The starting design is an 85-residue minibinder that lays the face of a three-stranded sheet against its target, an HTH arsR-type domain-containing protein. All structures and outcomes described here come from computation, and none has been measured.

Target sequence: MTVDELVQALGALASPQRLRVLAELGQESVHVSELARRVGMSRPLLYGHLTKLEQAGLVTSHHSVSPDGKALRHYEVVPFDLRVTPAIVAAAIAENPEEGP

Starting binder: SIPDILVERIEKYLKEEGVKYNEVFVSIEVDDGILLLGYVLEMGEDDYFDTINLTGKNYSVDELEKIMKKRIKKALEKRGVKFKN

Predicted starting complex, target first:
């Protein structure tokens, strides 16, 4: 894991709102309109958070058709287990010496 | 409110261009210390979302409308939507 990958993942997780979104998606795949309702966010705010999570590889989306024929975008968690320790950070810095102190 | 005005203007634009849509959402909110105008076009088969950074900016409603229309036209043309102009 590179320093840049670590920073990107941690940056995506450094938001109470994004953690709330992940918690909801961890229970089941959810379409955007229902997710917005569950987390109490406006649609544009939720889309912004989902974009940041998706860019970090923590969620993914697909299109589906609801029973009434409407196309809906669903989101789901990409399973992850991120471990961060001083030793792991030191190893990542050593692997990329131009980015270290 | 500014978001409500922009919804009306963008809906008018889409209707005049004959672009089908389900709903337009606009909001102004703070996200990670950044003041953002966010907007979504829900279009049935796909959605369009973008933001305008308002932090430290003095955009008028007319300027925001122009930015949104330009970006919407560009994005939807990539999807094969044809605009009259």
């Amino acid at each position: 894991m590179t320093v840049d990958e670590l920073v990107q993942a941690l940056g995506a997780l450094a938001s109470p709102q994004r953690l709330r979104v992940l918690a909801e998606l961890g229970q089941e795949s959810v379409h955007v309109s229902e997710l917005a309702r569950r987390v109490g966010m406006s649609r544009p705010l939720l889309y912004g958070h989902l974009t940041k999570l998706e860019q970090a590889g923590l969620v993914t989306s697909h299109h589906s058709v609801s029973p009434d024929g409407k196309a809906l975008r669903h989101y789901e968690v990409v399973p992850f287990d991120l471990r961060v320790t001083p030793a792991i950070v030191a190893a990542a810095i050593a692997e990329n010496p131009e980015e270290g102190p | 409110s500014i978001p409500d005005i922009l919804v009306e203007r963008i809906e008018k634009y889409l209707k005049e261009e004959g672009v089908k849509y389900n709903e337009v959402f606009v909001s102004i909110e703070v996200d990670d210390g950044i003041l953002l105008l966010g907007y979504v076009l829900e279009m049935g088969e796909d959605d369009y979302f973008d933001t305008i950074n308002l932090t430290g900016k003095n955009y008028s409603v007319d300027e925001l409308e122009k930015i949104m229309k330009k970006r919407i036209k560009k994005a939807l043309e990539k999807r094969g939507v044809k605009f009259k102009n």

At the centre, binder Phe25, Ser27, Val40 and Phe49 gather around target Pro44, on a helix that also presents Arg43, Leu45, Tyr47 and Gly48. Acidic binder residues surround this patch: Glu29 hydrogen-bonds to target Ser42 and Asp47 to target Tyr47, while Asp31, Asp32, Glu42 and Asp46 form salt bridges with the target's basic side chains.

Q: What do S27D, M43L and G44N do together?

A: The modelled interface improves. Binder Ser27 rests only on target Pro44, whereas Asp27 also reaches Leu45 and takes over the hydrogen bond to target Ser42 from binder Glu29. In the binder's loop, Leu43 and Asn44 only graze the target, while Asp46 gains contact with target His63. Asp27 is a plausible contributor, though its effect is not isolated. This mutant becomes the baseline, the design on which further substitutions are made.

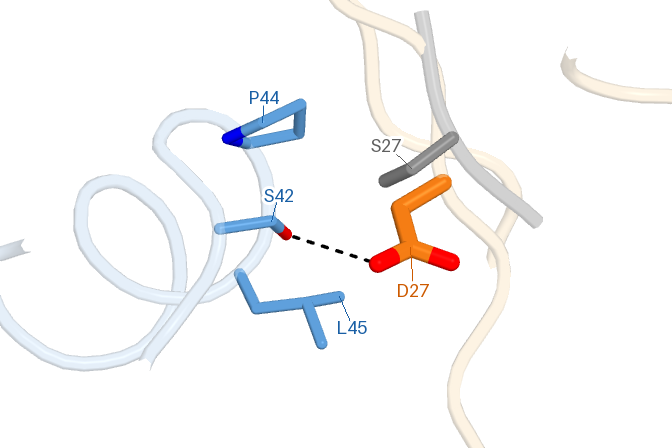
S27D beside target Ser42, Pro44 and Leu45, with the old side chain gray, the new one orange and target residues blue. Each close-up shows one of several predicted models, with close polar atoms joined by dashes; the text counts only contacts that most of the models share.

Q: How does N44L fare?

A: It is computed to be unfavorable, so Asn44 stays. The asparagine brushes target Lys70 and Ala71, and leucine brushes only Ala71. Such faint contacts explain little, though asparagine may better suit the loop's shape.

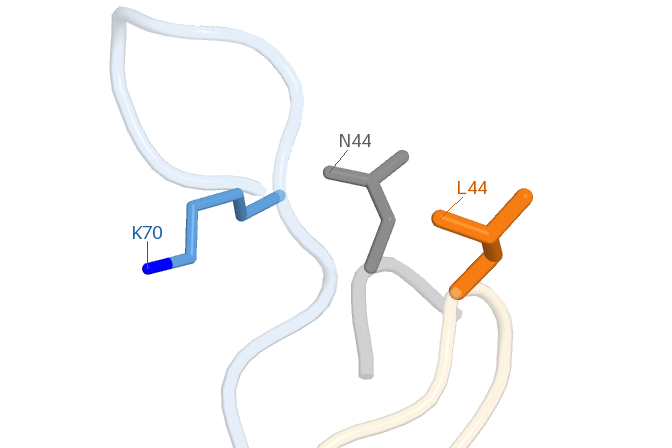
N44L near target Lys70.

Q: What about G38F, in the second strand?

A: The predicted loss is large. Binder Gly38 lies just within reach of target Pro44, and with phenylalanine there, no reliable bound arrangement emerges. The ring probably has no room between sheet and helix.

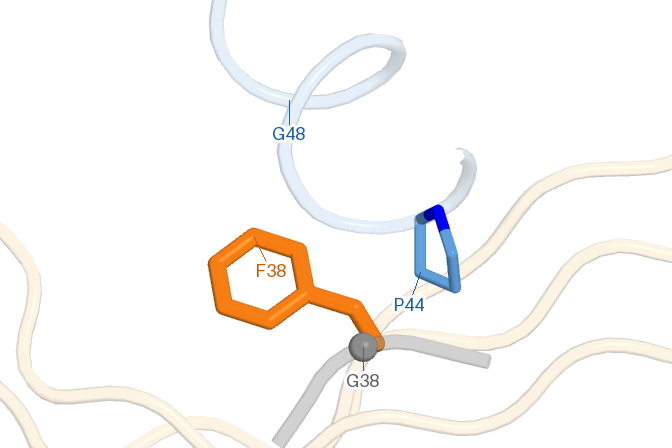
G38F with target Pro44 and Gly48.

Q: And D47M, in the third strand?

A: The modelled interface deteriorates sharply, leaving the binder's placement uncertain. Binder Asp47 hydrogen-bonds to target Tyr47, lies against it and pairs with target Arg43. Methionine cannot reproduce the polar contacts, which may explain the result.

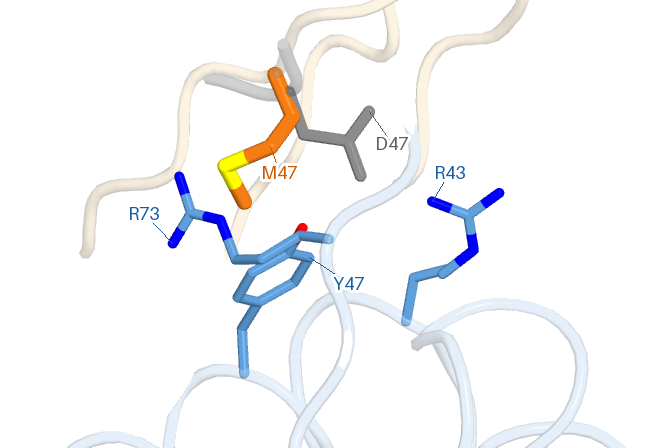
D47M overlaid on the baseline pose, with target Arg43, Tyr47 and Arg73.

Q: What follows from combining N22Y, V26N and E42K?

A: A large predicted loss, with no dependable model of the complex. Binder Glu42 forms salt bridges with target Arg43 and Lys70, which lysine would be expected to repel. Binder Asn22 and Val26 hardly meet the target, but a polar residue at 26 could unsettle the strand, so the cause remains open.

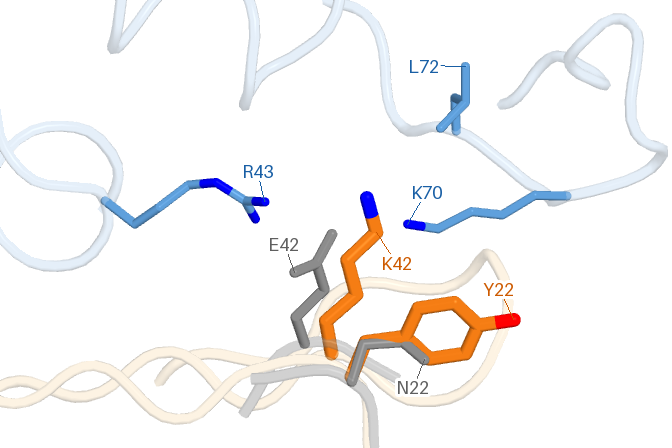
E42K and N22Y overlaid on the baseline pose, with target Arg43, Lys70 and Leu72.

Q: How about I28L, N44H and F49W?

A: The modelled interaction gets much weaker, and the mutant cannot be placed with confidence. Binder Phe49 covers target Pro44, Tyr47 and Gly48, while binder Ile28 and Asn44 are marginal contacts. Tryptophan may be too large, although the other substitutions could contribute.

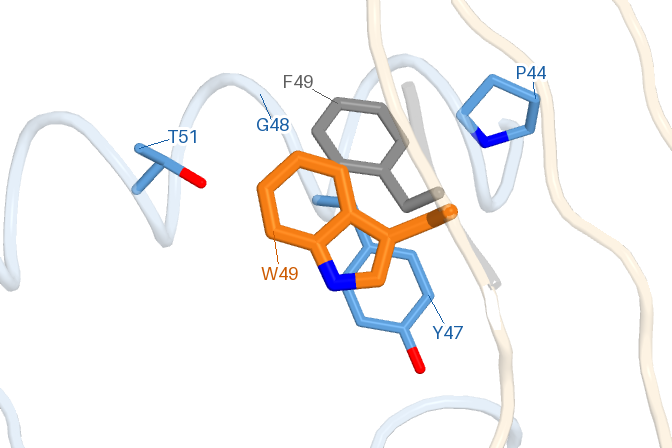
F49W with target Pro44, Tyr47, Gly48 and Thr51.

Q: What happens with F25Y, D46F and K70E?

A: The set is computed to be strongly unfavorable. Binder Tyr25 keeps the ring's packing and adds a hydrogen bond to target Arg43, but Phe46 gives up the aspartate's bonds to target His63 and Arg73. The binder's own position 70 makes no lasting contact either way. Elsewhere, binder Asp27 loses target Ser42 and Leu45, and Asp31 loses target Arg18, though Asp32 gains a salt bridge to target Lys52. No single substitution can be blamed.

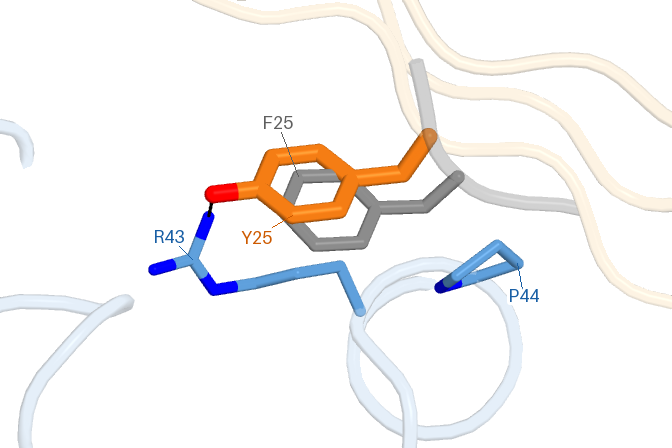
F25Y beside target Arg43 and Pro44.

Q: What does F49I do on its own?

A: It brings a large predicted loss, and no trustworthy pose is found. A short, branched side chain probably cannot cover target Pro44, Tyr47 and Gly48 as the flat ring does. Glycine leaves a helix's backbone exposed, offering a surface that rings often suit.

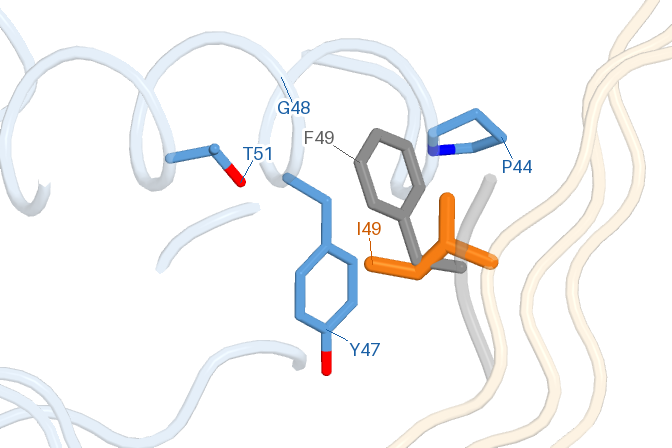
F49I facing target Pro44, Tyr47, Gly48 and Thr51.

Q: How do D31V and D46E fare as a pair?

A: The modelled interface deteriorates badly, and the docking becomes uncertain. Valine removes the charge that pairs binder Asp31 with target Arg18 and Lys52. Glutamate keeps the charge of binder Asp46, but its extra length may disturb the fit to target His63 and Arg73. Either or both could be responsible.

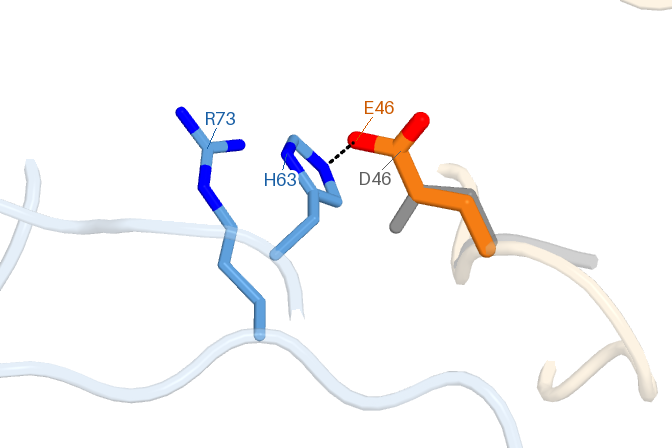
D46E with target His63 and Arg73.

Q: What about D31L alone?

A: This is a predicted gain, and Leu31 joins the baseline. In place of the aspartate's salt bridges, leucine nestles against target Leu45, Gly48, His49 and Lys52. Neighbouring binder Asp32 takes up the pairing with target Arg18 and Lys52, so the design seems to add nonpolar packing while keeping its charge complementarity. The earlier valine may have been too short, or hampered by D46E.

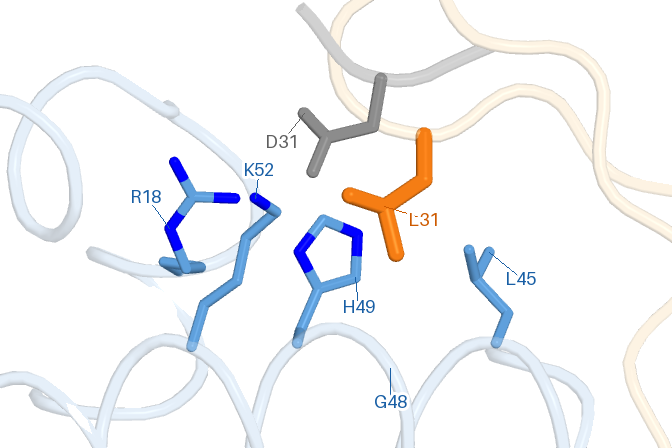
D31L among target Arg18, Leu45, Gly48, His49 and Lys52.

Q: How does V40M compare with this baseline?

A: The modelled interaction is far weaker, with no convincing bound structure. Binder Val40 fits against target Arg43, Pro44 and Tyr47. The longer methionine probably crowds this central spot, and it also favors strands less than valine does.

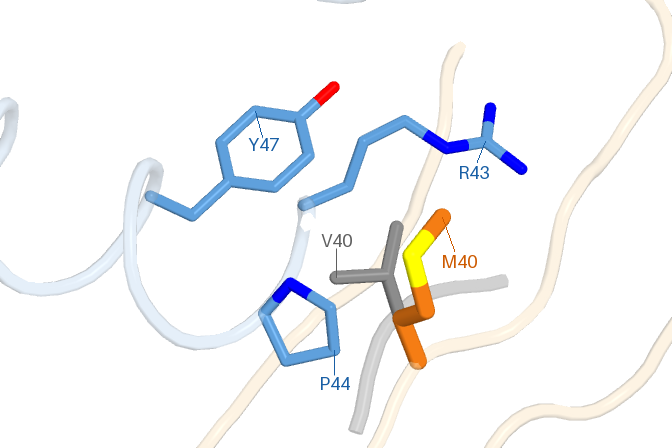
V40M with target Arg43, Pro44 and Tyr47.

Q: What comes of E42R with D47A?

A: The pair is computed to be highly unfavorable, and its position on the target is unresolved. Arginine puts a like charge where binder Glu42 pairs with target Arg43, and alanine cannot make the hydrogen bond from binder Asp47 to target Tyr47. Both are plausible costs.

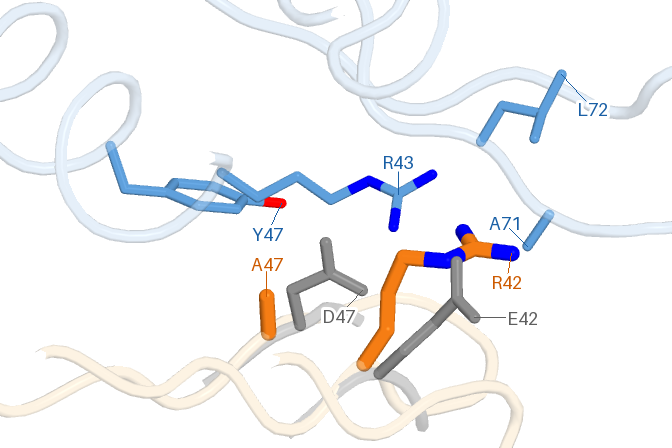
E42R and D47A overlaid on the baseline pose, with target Arg43, Tyr47, Ala71 and Leu72.

Q: And N44D with F49Y?

A: The modelled interface is essentially unchanged in quality, and the baseline stands. Like phenylalanine, binder Tyr49 covers target Pro44, Tyr47 and Gly48, suggesting that either ring serves. Binder Asp44 loses the asparagine's backbone hydrogen bond to target Ala71. Target His63 trades a hydrogen bond with binder Asp46 for one with the backbone of binder Glu45, and binder Val40 slips off target Arg43.

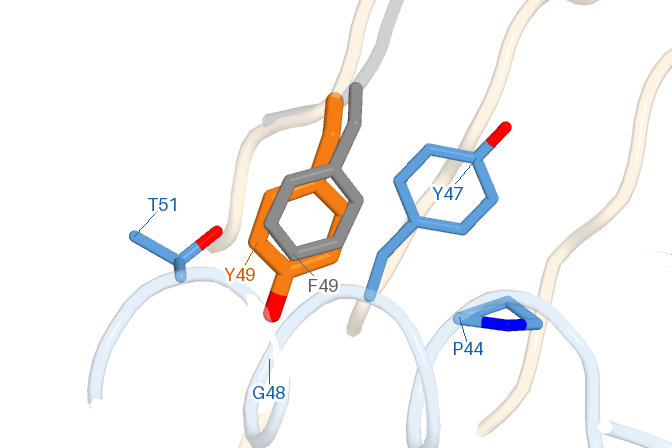
F49Y against target Pro44, Tyr47, Gly48 and Thr51.

Q: What is the effect of G38A?

A: The modelled interaction gets weaker. Alanine presses on target Pro44, which glycine only skims, but binder Val40 loses contact with target Arg43. Together with the larger penalty for phenylalanine, this suggests that even a methyl group hinders the sheet's close approach.

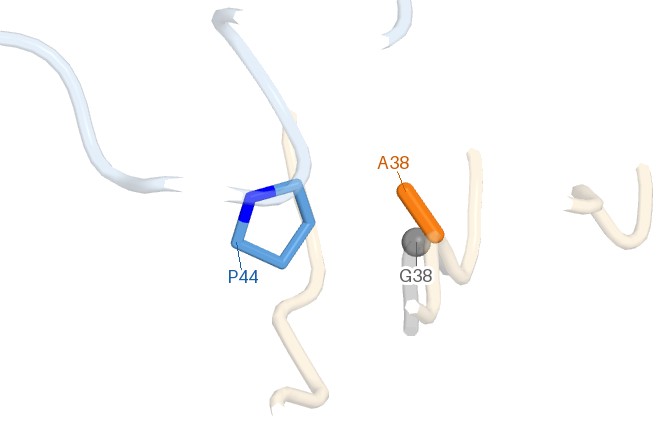
G38A next to target Pro44.

Q: How do F25Y, L43Y and E45D turn out?

A: They give a predicted loss. Binder Tyr25 still lies on target Arg43 and Pro44, binder position 43 stays out of contact, and Asp45 settles onto target Ala71, which the glutamate only grazes. The cost may be indirect: binder Asn44 loses its backbone bond to target Ala71, Phe49 leaves target Pro44, and Asp32 loses its packing against target Lys52.

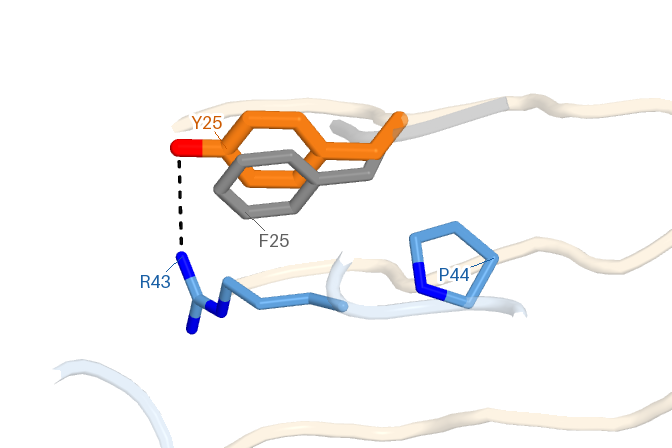
F25Y with target Arg43 and Pro44.

Q: What about N22Y, V30R and D32H?

A: The modelled interface deteriorates greatly, with no credible pose. In the baseline, binder Asn22 rests on target Lys70, Val30 skims target Leu45, and Asp32 pairs with target Arg18 and Lys52. Removing that acid while adding an arginine nearby probably suits this basic patch poorly, though the effects cannot be separated.

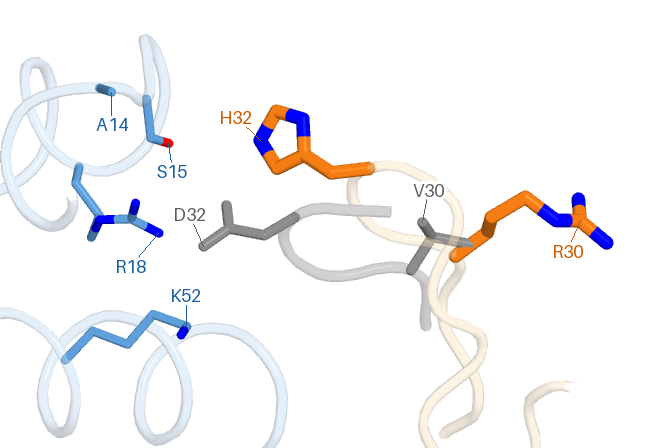
D32H and V30R overlaid on the baseline pose, with target Ala14, Ser15, Arg18 and Lys52.

Q: What do E42A and F49P do together?

A: The predicted loss is again large, and the complex cannot be modelled reliably. Alanine cannot form the salt bridge to target Arg43. Proline removes the ring that lies over the target helix and, lacking a backbone NH, may also disrupt the binder's third strand.

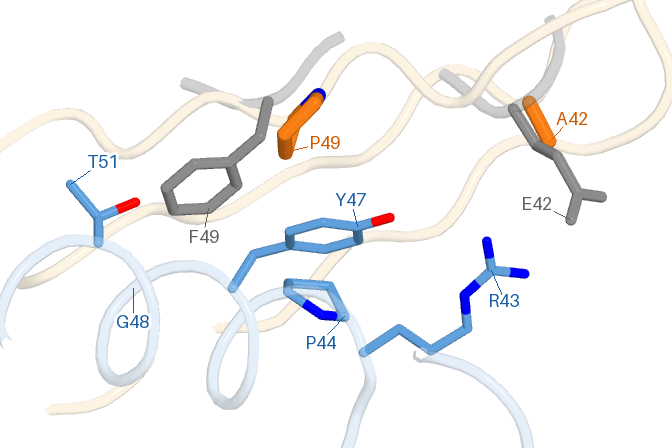
F49P and E42A with target Arg43, Pro44, Tyr47, Gly48 and Thr51.

Q: How does F49L fare?

A: It is computed to be very unfavorable, leaving no well-defined placement. Leucine, like isoleucine, is hydrophobic but does not stand in for phenylalanine over target Pro44, Tyr47 and Gly48. The ring's shape appears to matter.

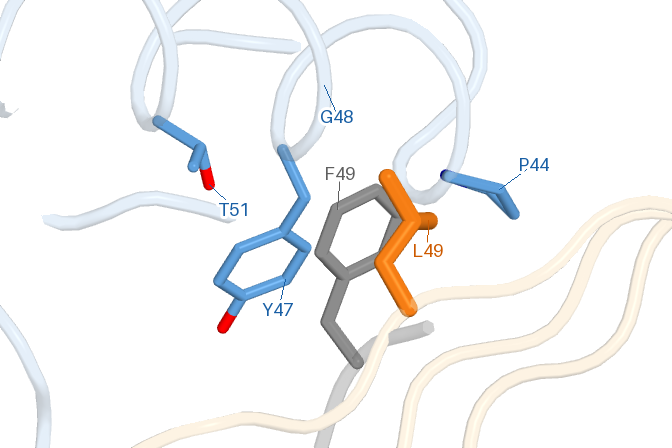
F49L near target Pro44, Tyr47, Gly48 and Thr51.

Q: What happens with E29Y and D46F?

A: The modelled interaction gets stronger, and both substitutions are kept. Binder Glu29 rests only on target Leu45, whereas Tyr29 also covers target Pro44 and hydrogen-bonds to its backbone. Phe46 gives up the aspartate's links to target His63 and Arg73 and makes no lasting contact. The contacts point to Tyr29, though it is not tested alone, and they suggest that the Asp46 bonds are dispensable here.

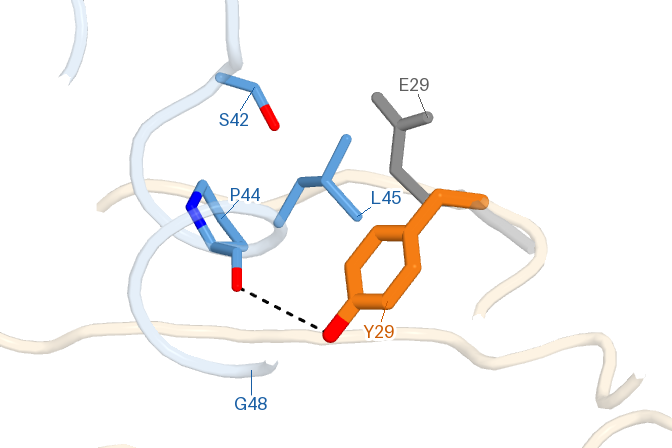
E29Y with target Ser42, Pro44, Leu45 and Gly48.

This mutant is the best design of the series. It carries S27D, E29Y, D31L, M43L, G44N and D46F, and its confidently modelled interface represents a large predicted gain over the start.

Final binder: SIPDILVERIEKYLKEEGVKYNEVFVDIYVLDGILLLGYVLELNEFDYFDTINLTGKNYSVDELEKIMKKRIKKALEKRGVKFKN

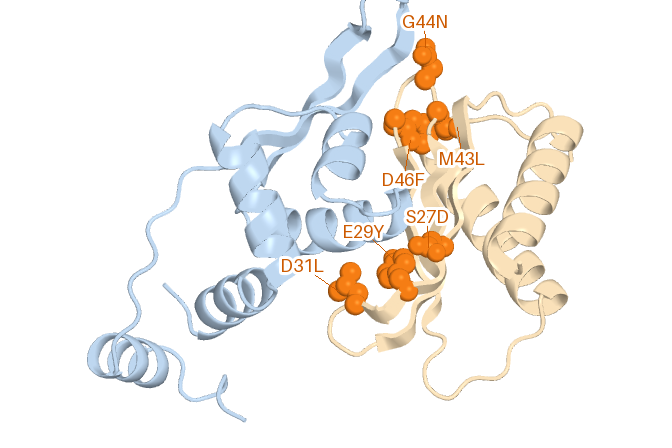
The whole final complex, with the target pale blue, the binder pale orange and side chains that differ from the start as orange spheres.

For this target, the predictions favor a sheet that fits closely over the helix around target Pro44. On the binder, that means phenylalanine at 49 (tyrosine appears tolerated), compact valine at 40 and glycine at 38, with Phe25 alongside. Leucine at 31 extends the nonpolar surface toward target His49 and Lys52. Binder Asp27 and Tyr29, each introduced with other substitutions, supply hydrogen bonds to target Ser42 and the Pro44 backbone.

Around the rim, the predictions favor acidic binder residues: Asp32 for target Arg18 and Lys52, Glu42 for target Arg43, and Asp47 for target Tyr47. They disfavor added bulk at binder positions 38 and 40, aliphatic side chains at 49, methionine at 47 and leucine at 44. On the less direct evidence of combined substitutions, they also disfavor tryptophan or proline at 49, and removing or reversing the negative charge at 32 or 42.